# Designing a minibinder for a DUF3343 protein

The target is a DUF3343 domain-containing protein from unclassified Adlercreutzia.

Target sequence: MSTYVIAFESTHAAMAASKTLASGSVDFQTIPVPTAISAGCGIAVKFDAPDPEEVLARIFGAKRDTGLASLYRAAGDKTYERVCAL

Starting binder: SKAKRLIRRFFAGDDEEIAELFAKFGGKEFAQADFEKMLRDAEQYTDEQLRRYFRSQAALILEDAGEDVSDASIRRLARKLFNRFKRDAREYLQ

Structure prediction before any mutation:
């Protein structure tokens, strides 16, 4: 079980992701983007999962690495490791 | 509870403009839940994080309402939302 944060380059991407997750059974939270994460949007999506792929597939489907978002994994107190481009 | 009462006031209580805007906002239900969690954890966030958050939220709220999305309109609403949140956070922590 790990904590993941999705950071977005646009507010529309953040809201679309939030609406998609809210329509499913995913426990998530929108949060102020952590200071350690560079993002174009001040809203980030936080969720806990053993593997992020189910959540990512719901939001992004198969199309990844578009420059619109990035996935981070919690690495310690208020620290994050960048996992991949989304 | 105290948190739930303050969040209800934040969204629909004492400001007609905010109540009308949130009535049109497509994300209002999960925004209400998230703001409640943010309020309970308010000491975890810097003012800079909150200002950026509310600027992004203000843009989304104005767009959903069909209102002017100029930078000036966004900044005005964002400042109003930030100030209301800080007021509620101070009251919650007392």
């Amino acid at each position: 079980m790990s904590t993941y944060v999705i950071a977005f380059e646009s507010t529309h991407a953040a809201m679309a992701a939030s609406k998609t997750l809210a329509s499913g059974s995913v426990d998530f939270q929108t949060i102020p983007v952590p200071t350690a994460i560079s993002a174009g949007c001040g809203i980030a999506v936080k969720f806990d999962a053993p593997d992020p792929e189910e959540v990512l597939a719901r939001i992004f489907g198969a199309k990844r690495d578009t420059g619109l978002a990035s996935l981070y994994r919690a690495a310690g107190d208020k620290t994050y490791e960048r996992v991949c481009a989304l | 509870s105290k948190a739930k009462r303050l969040i209800r006031r934040f969204f629909a209580g004492d400001d007609e403009e905010i109540a009308e805007l949130f009535a049109k906002f497509g994300g209002k239900e999960f925004a209400q839940a998230d703001f409640e969690k943010m309020l309970r954890d308010a000491e975890q966030y810097t003012d800079e994080q909150l200002r950026r958050y509310f600027r992004s939220q203000a843009a989304l709220i104005l767009e959903d309402a069909g209102e002017d999305v100029s930078d000036a309109s966004i900044r005005r609403l964002a400042r109003k939302l930030f100030n209301r949140f800080k007021r509620d956070a101070r009251e919650y922590l007392q």

All structures and outcomes here come from modelling, and none has been checked by experiment.

## Helix 4 and the binder's loops

Step 1. What happens when Q49N shortens a side chain in the binder's helix 4?

Prediction: The substitution is computed to be strongly unfavorable. Gln49 hydrogen-bonds to the backbone of target Val33 and rests against target Thr35. Asn49 keeps the bond but loses Thr35, and binder Glu63 stops packing against target His12. The amide probably needs glutamine's extra carbon to reach its partner comfortably.

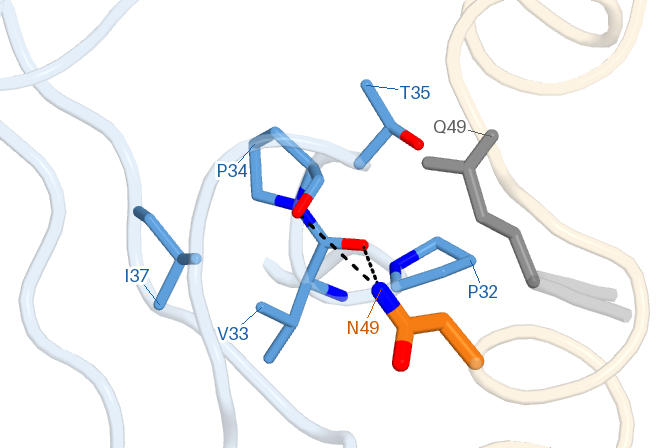
Q49N beside target Pro32, Val33, Pro34 and Thr35, with the old side chain gray, the new one orange and target residues blue. Here and below, any dashes link polar atoms that lie close in one sampled model; the description keeps to bonds found in a majority of the models.

Step 2. How does S56L fare, further along the same helix?

Prediction: It is computed to be highly unfavorable. Ser56 hydrogen-bonds to the backbone of target Gly42 and lies against target Ile43. With leucine, the binder has no reliable placement. A branched hydrocarbon cannot make a side-chain hydrogen bond and may crowd the target's backbone.

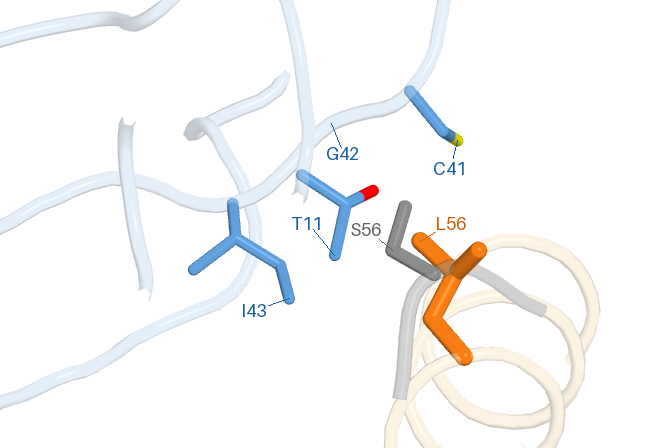
S56L with target Thr11, Cys41, Gly42 and Ile43.

Step 3. What does leucine do one position later, in Q57L?

Prediction: This change is computed to be favorable, and the variant becomes the incumbent, the best design so far. Gln57 packs against target Ile43, whereas Leu57 only grazes it, so contacts do not explain the gain. Leucine may stabilize the helix or suit the nonpolar surroundings better than an amide.

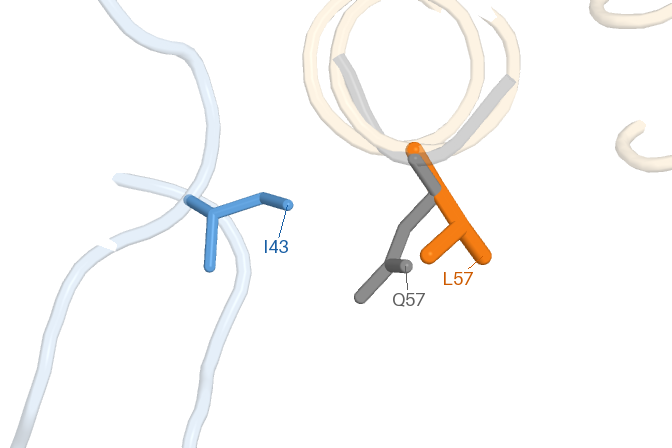
Q57L next to target Ile43.

Step 4. What comes of giving a binder loop a side chain through G26M?

Prediction: The result is computed to be unfavorable. Gly26 brushes target Lys19, while Met26 finds no lasting partner on the target. The loop may depend on backbone angles that glycine adopts more easily.

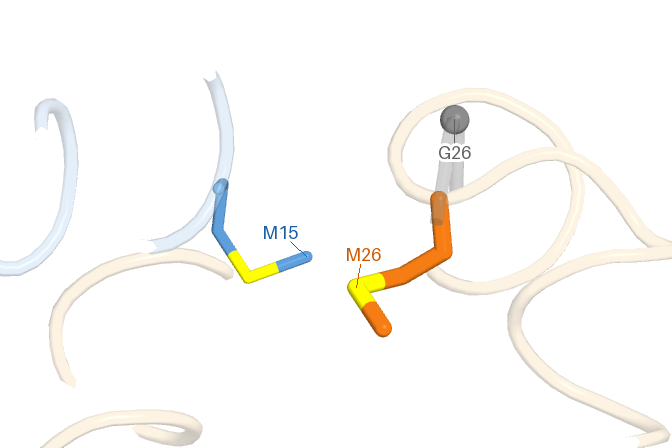
G26M near target Met15.

Step 5. Back in helix 4, what is the effect of S56D?

Prediction: Aspartate is computed to be unfavorable. It retains serine's contacts with target Gly42 and Ile43 and also touches target Thr11 and Cys41. The cost of partly burying a charge among uncharged residues plausibly outweighs that added packing.

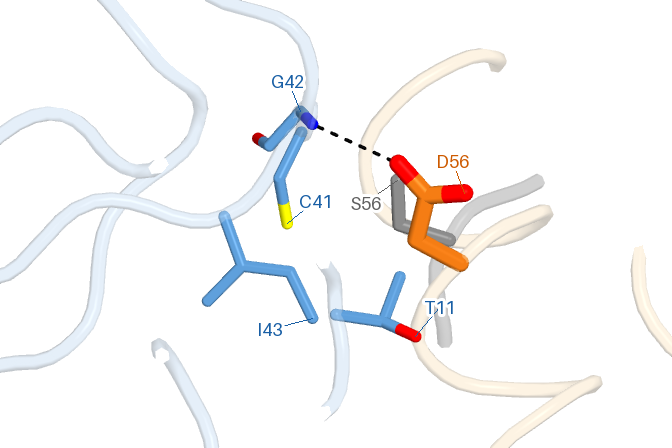
S56D among target Thr11, Cys41, Gly42 and Ile43.

Step 6. How does R52Y, a turn earlier in the helix, compare with the incumbent?

Prediction: It is computed to be very unfavorable. Arg52 hydrogen-bonds to the backbone of target Ala39 and lies over target Gly42, but the tyrosine variant cannot be positioned with confidence. Arginine's flexible chain and hydrogen-bond donors probably fit this target loop in a way a rigid ring cannot.

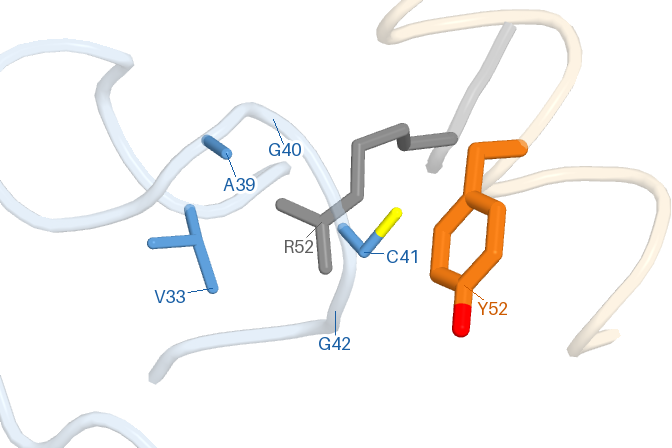
R52Y with target Val33, Ala39, Gly40, Cys41 and Gly42.

## Around the target's Pro32

Step 7. What does Y45R do in the loop before the binder's helix 4?

Prediction: The swap is computed to be strongly unfavorable. Tyr45 packs against target Pro32, and with arginine the modelled arrangement becomes uncertain. Aromatic rings pair well with proline, and a flexible, charged chain is probably a poor stand-in.

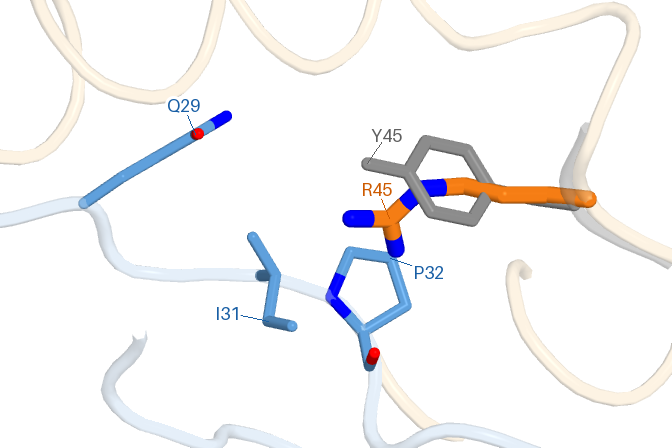
Y45R, overlaid on the earlier design's pose, with target Gln29, Ile31 and Pro32.

Step 8. What follows when L50W enlarges a nearby residue in helix 4?

Prediction: Tryptophan is computed to be favorable, so the incumbent now carries both Q57L and L50W. Leu50 hardly reaches target Pro32, whereas Trp50 packs against it, and binder Met38 gives up its contact there.

Helix 3 also gains polar contacts. Binder Lys37 forms a salt bridge with target Asp27 and a hydrogen bond to the backbone of target Phe28, while binder Asp41 bonds to target Gln29. The broad ring may both cover the proline and adjust how helix 3 sits.

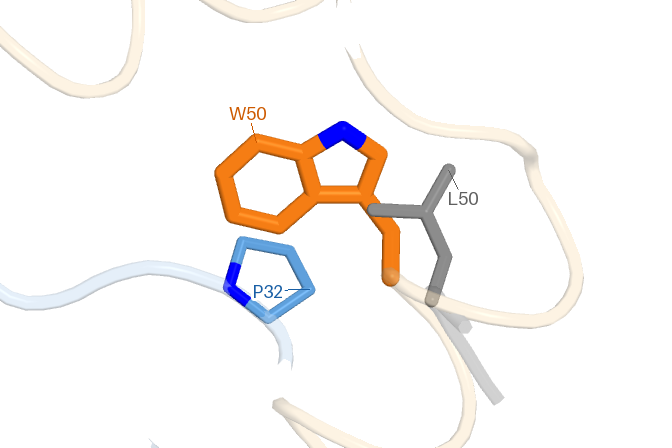
L50W beside target Pro32.

## Facing the target's Gly42

Step 9. How does S56Q perform in the new incumbent?

Prediction: Glutamine is computed to be unfavorable. It preserves the contacts with target Gly42 and Ile43, adds a hydrogen bond to target Thr11 and touches target Cys41. However, binder Glu63 no longer packs against target His12. The longer chain may be awkward to accommodate here.

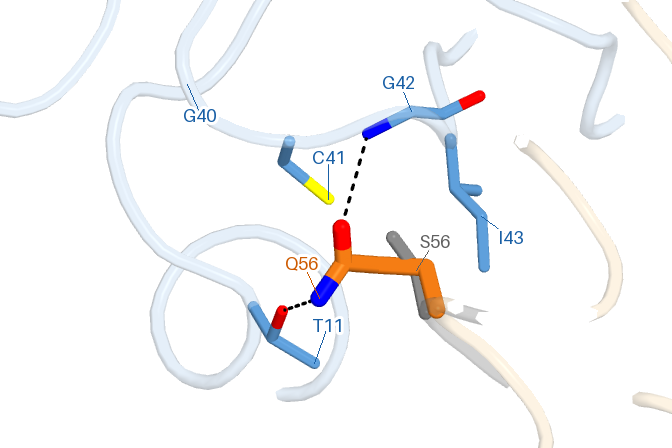
S56Q with target Thr11, Gly40, Cys41, Gly42 and Ile43.

Step 10. What about a shorter amide, S56N?

Prediction: This substitution is computed to be roughly neutral, and Ser56 stays. Asn56 makes glutamine's contacts and also packs against target Thr11. Binder Glu63 again loses its packing on target His12, so that loss alone cannot explain step 9. Together, the variants suggest that position 56 prefers a short, uncharged, polar side chain.

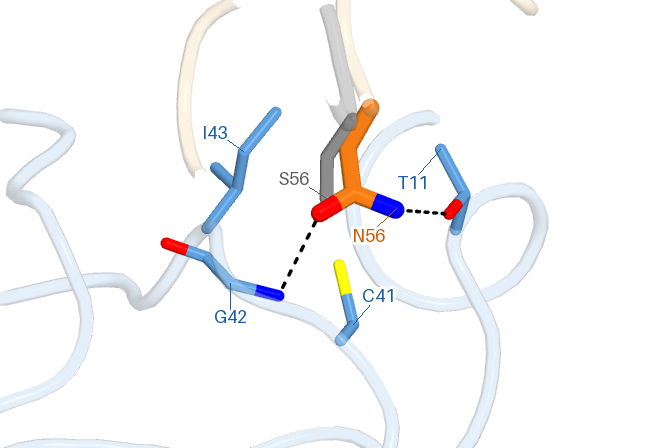
S56N with target Thr11, Cys41, Gly42 and Ile43.

## Along the target's Thr30 to Pro32 strand

Step 11. What happens in the binder's loop with Y45M?

Prediction: Methionine is computed to be highly unfavorable. In the incumbent, Tyr45 covers target Ile31 as well as Pro32, but the variant has no dependable binding geometry. Since both methionine and arginine fare badly, the ring's shape seems to matter beyond simple hydrophobicity.

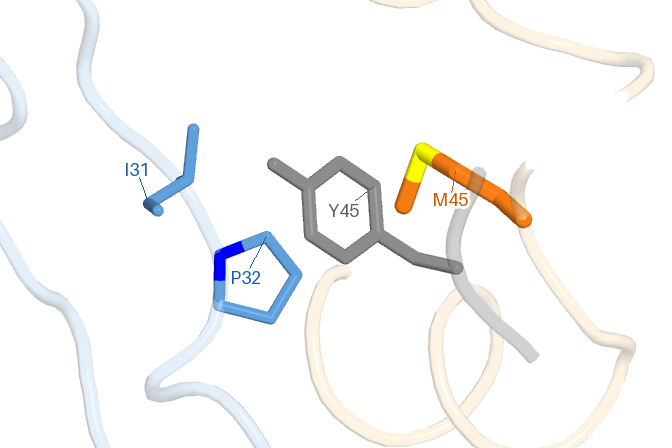
Y45M beside target Ile31 and Pro32.

Step 12. How does Y53E affect the middle of helix 4?

Prediction: Its effect is computed to be strongly unfavorable. Tyr53 hydrogen-bonds to target Thr30 and packs against target Thr30, Ile31, Pro32 and Ile43. Glutamate leaves the binder's placement in doubt, probably because it removes a broad packing surface and puts a charge on a largely nonpolar patch.

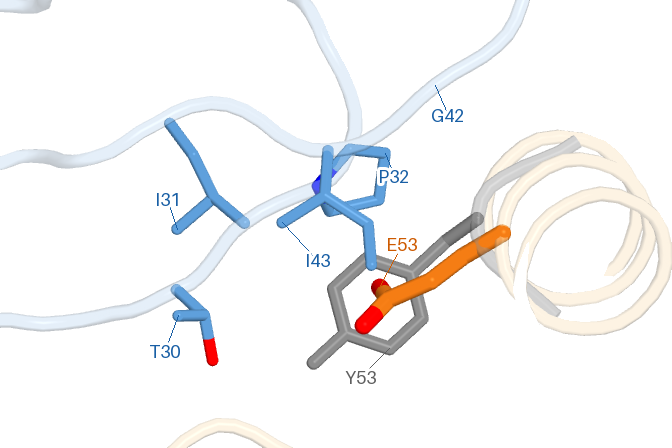
Y53E with target Thr30, Ile31, Pro32, Gly42 and Ile43.

## Beside the target's Ile43

Step 13. What does a larger side chain bring in L57W?

Prediction: The change is computed to make little difference, and Leu57 remains. Where leucine only skims target Ile43, tryptophan packs against both Ile43 and target Met15. There appears to be room for a large ring, but filling it earns nothing.

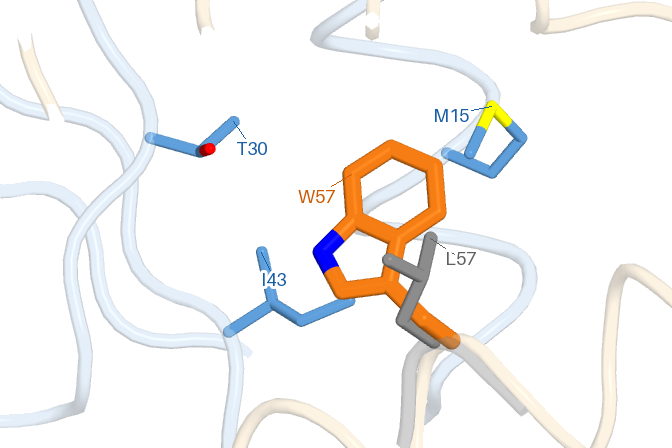
L57W with target Met15, Thr30 and Ile43.

Step 14. And a smaller one, in L57V?

Prediction: Valine too is computed to be about neutral, leaving the incumbent unchanged. It packs against target Ile43 more than leucine does. With three differently sized residues performing alike, and leucine ahead of glutamine, nonpolar character seems more important here than size.

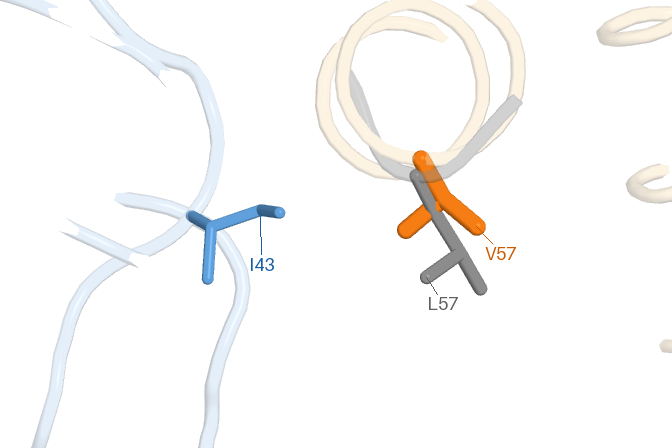
L57V next to target Ile43.

## Binder positions 50 and 45

Step 15. What results from trading one aromatic for another in W50F?

Prediction: The trade is computed to be unfavorable. Phe50 still packs against target Pro32, but binder Gln49 no longer does. Binder Phe30 also leaves target Ala22, and the bond from binder Asp41 to target Gln29 disappears. As with leucine, a side chain smaller than tryptophan may support helix 3 less well.

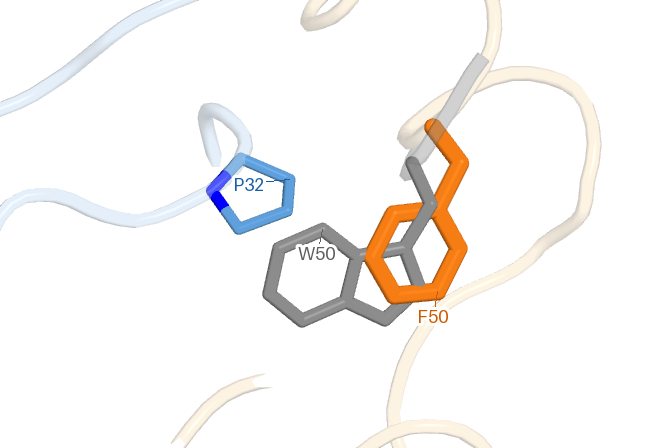
W50F beside target Pro32.

Step 16. How does a short, branched side chain fare in Y45V?

Prediction: Valine is computed to be unfavorable, though less so than arginine or methionine. It keeps tyrosine's contact with target Pro32 but misses Ile31. Binder Phe30, Lys37 and Asp41 lose their respective links to target Ala22, Asp27 and Gln29. Tyrosine's ring may help seat helix 3, although the contacts do not show why valine is the mildest replacement.

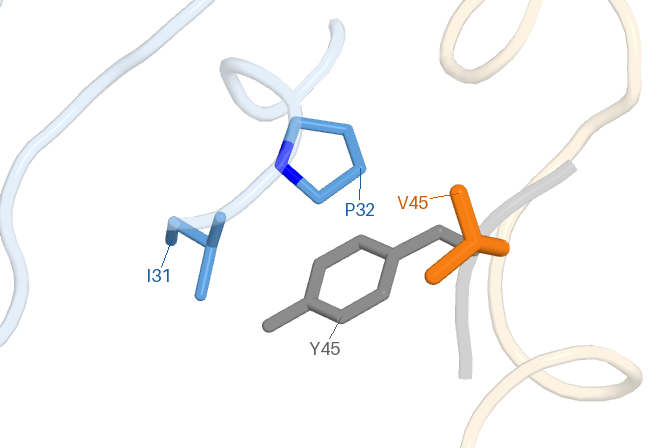
Y45V beside target Ile31 and Pro32.

## What this target wants from a binder

The best design is the incumbent from step 8, carrying Q57L and L50W. It is computed to be far more favorable than the starting binder, with a confidently modelled interface.

Final binder: SKAKRLIRRFFAGDDEEIAELFAKFGGKEFAQADFEKMLRDAEQYTDEQWRRYFRSLAALILEDAGEDVSDASIRRLARKLFNRFKRDAREYLQ

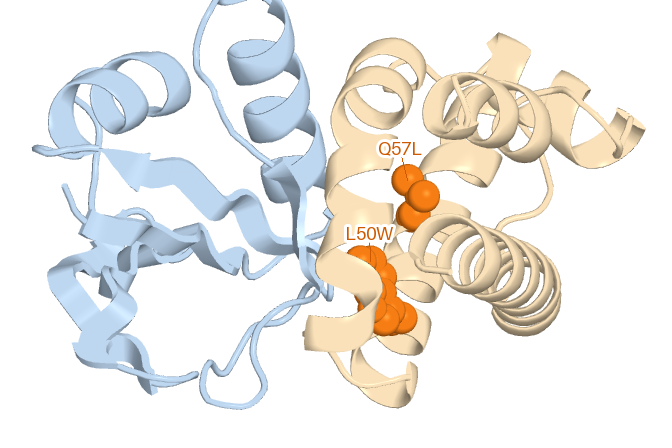
The final complex, with the target pale blue, the binder pale orange and the side chains that differ from the start as orange spheres.

The predictions favor aromatic rings around target Pro32: binder Tyr45, Trp50 and Tyr53, the last also reaching target Thr30 and Ile43. They also favor well-matched polar groups facing the target's backbone, with binder Gln49 at Val33, Arg52 at Ala39, and serine or asparagine at position 56 against Gly42. Position 57 accepts nonpolar side chains of varied size, while position 26 does better with glycine than methionine.

Binder Phe25, Phe30, Leu60 and Glu63 meet the target's helical residues, and binder Asp34, Lys37 and Asp41 make polar contacts from target Asp27 to Thr30. No step varies these positions, so their preferences remain open.

The predictions argue against removing or shrinking the rings around Pro32, shortening Gln49, replacing Arg52 with tyrosine, or putting a long, acidic or greasy side chain at position 56. Extra contacts alone are no assurance of a better predicted design.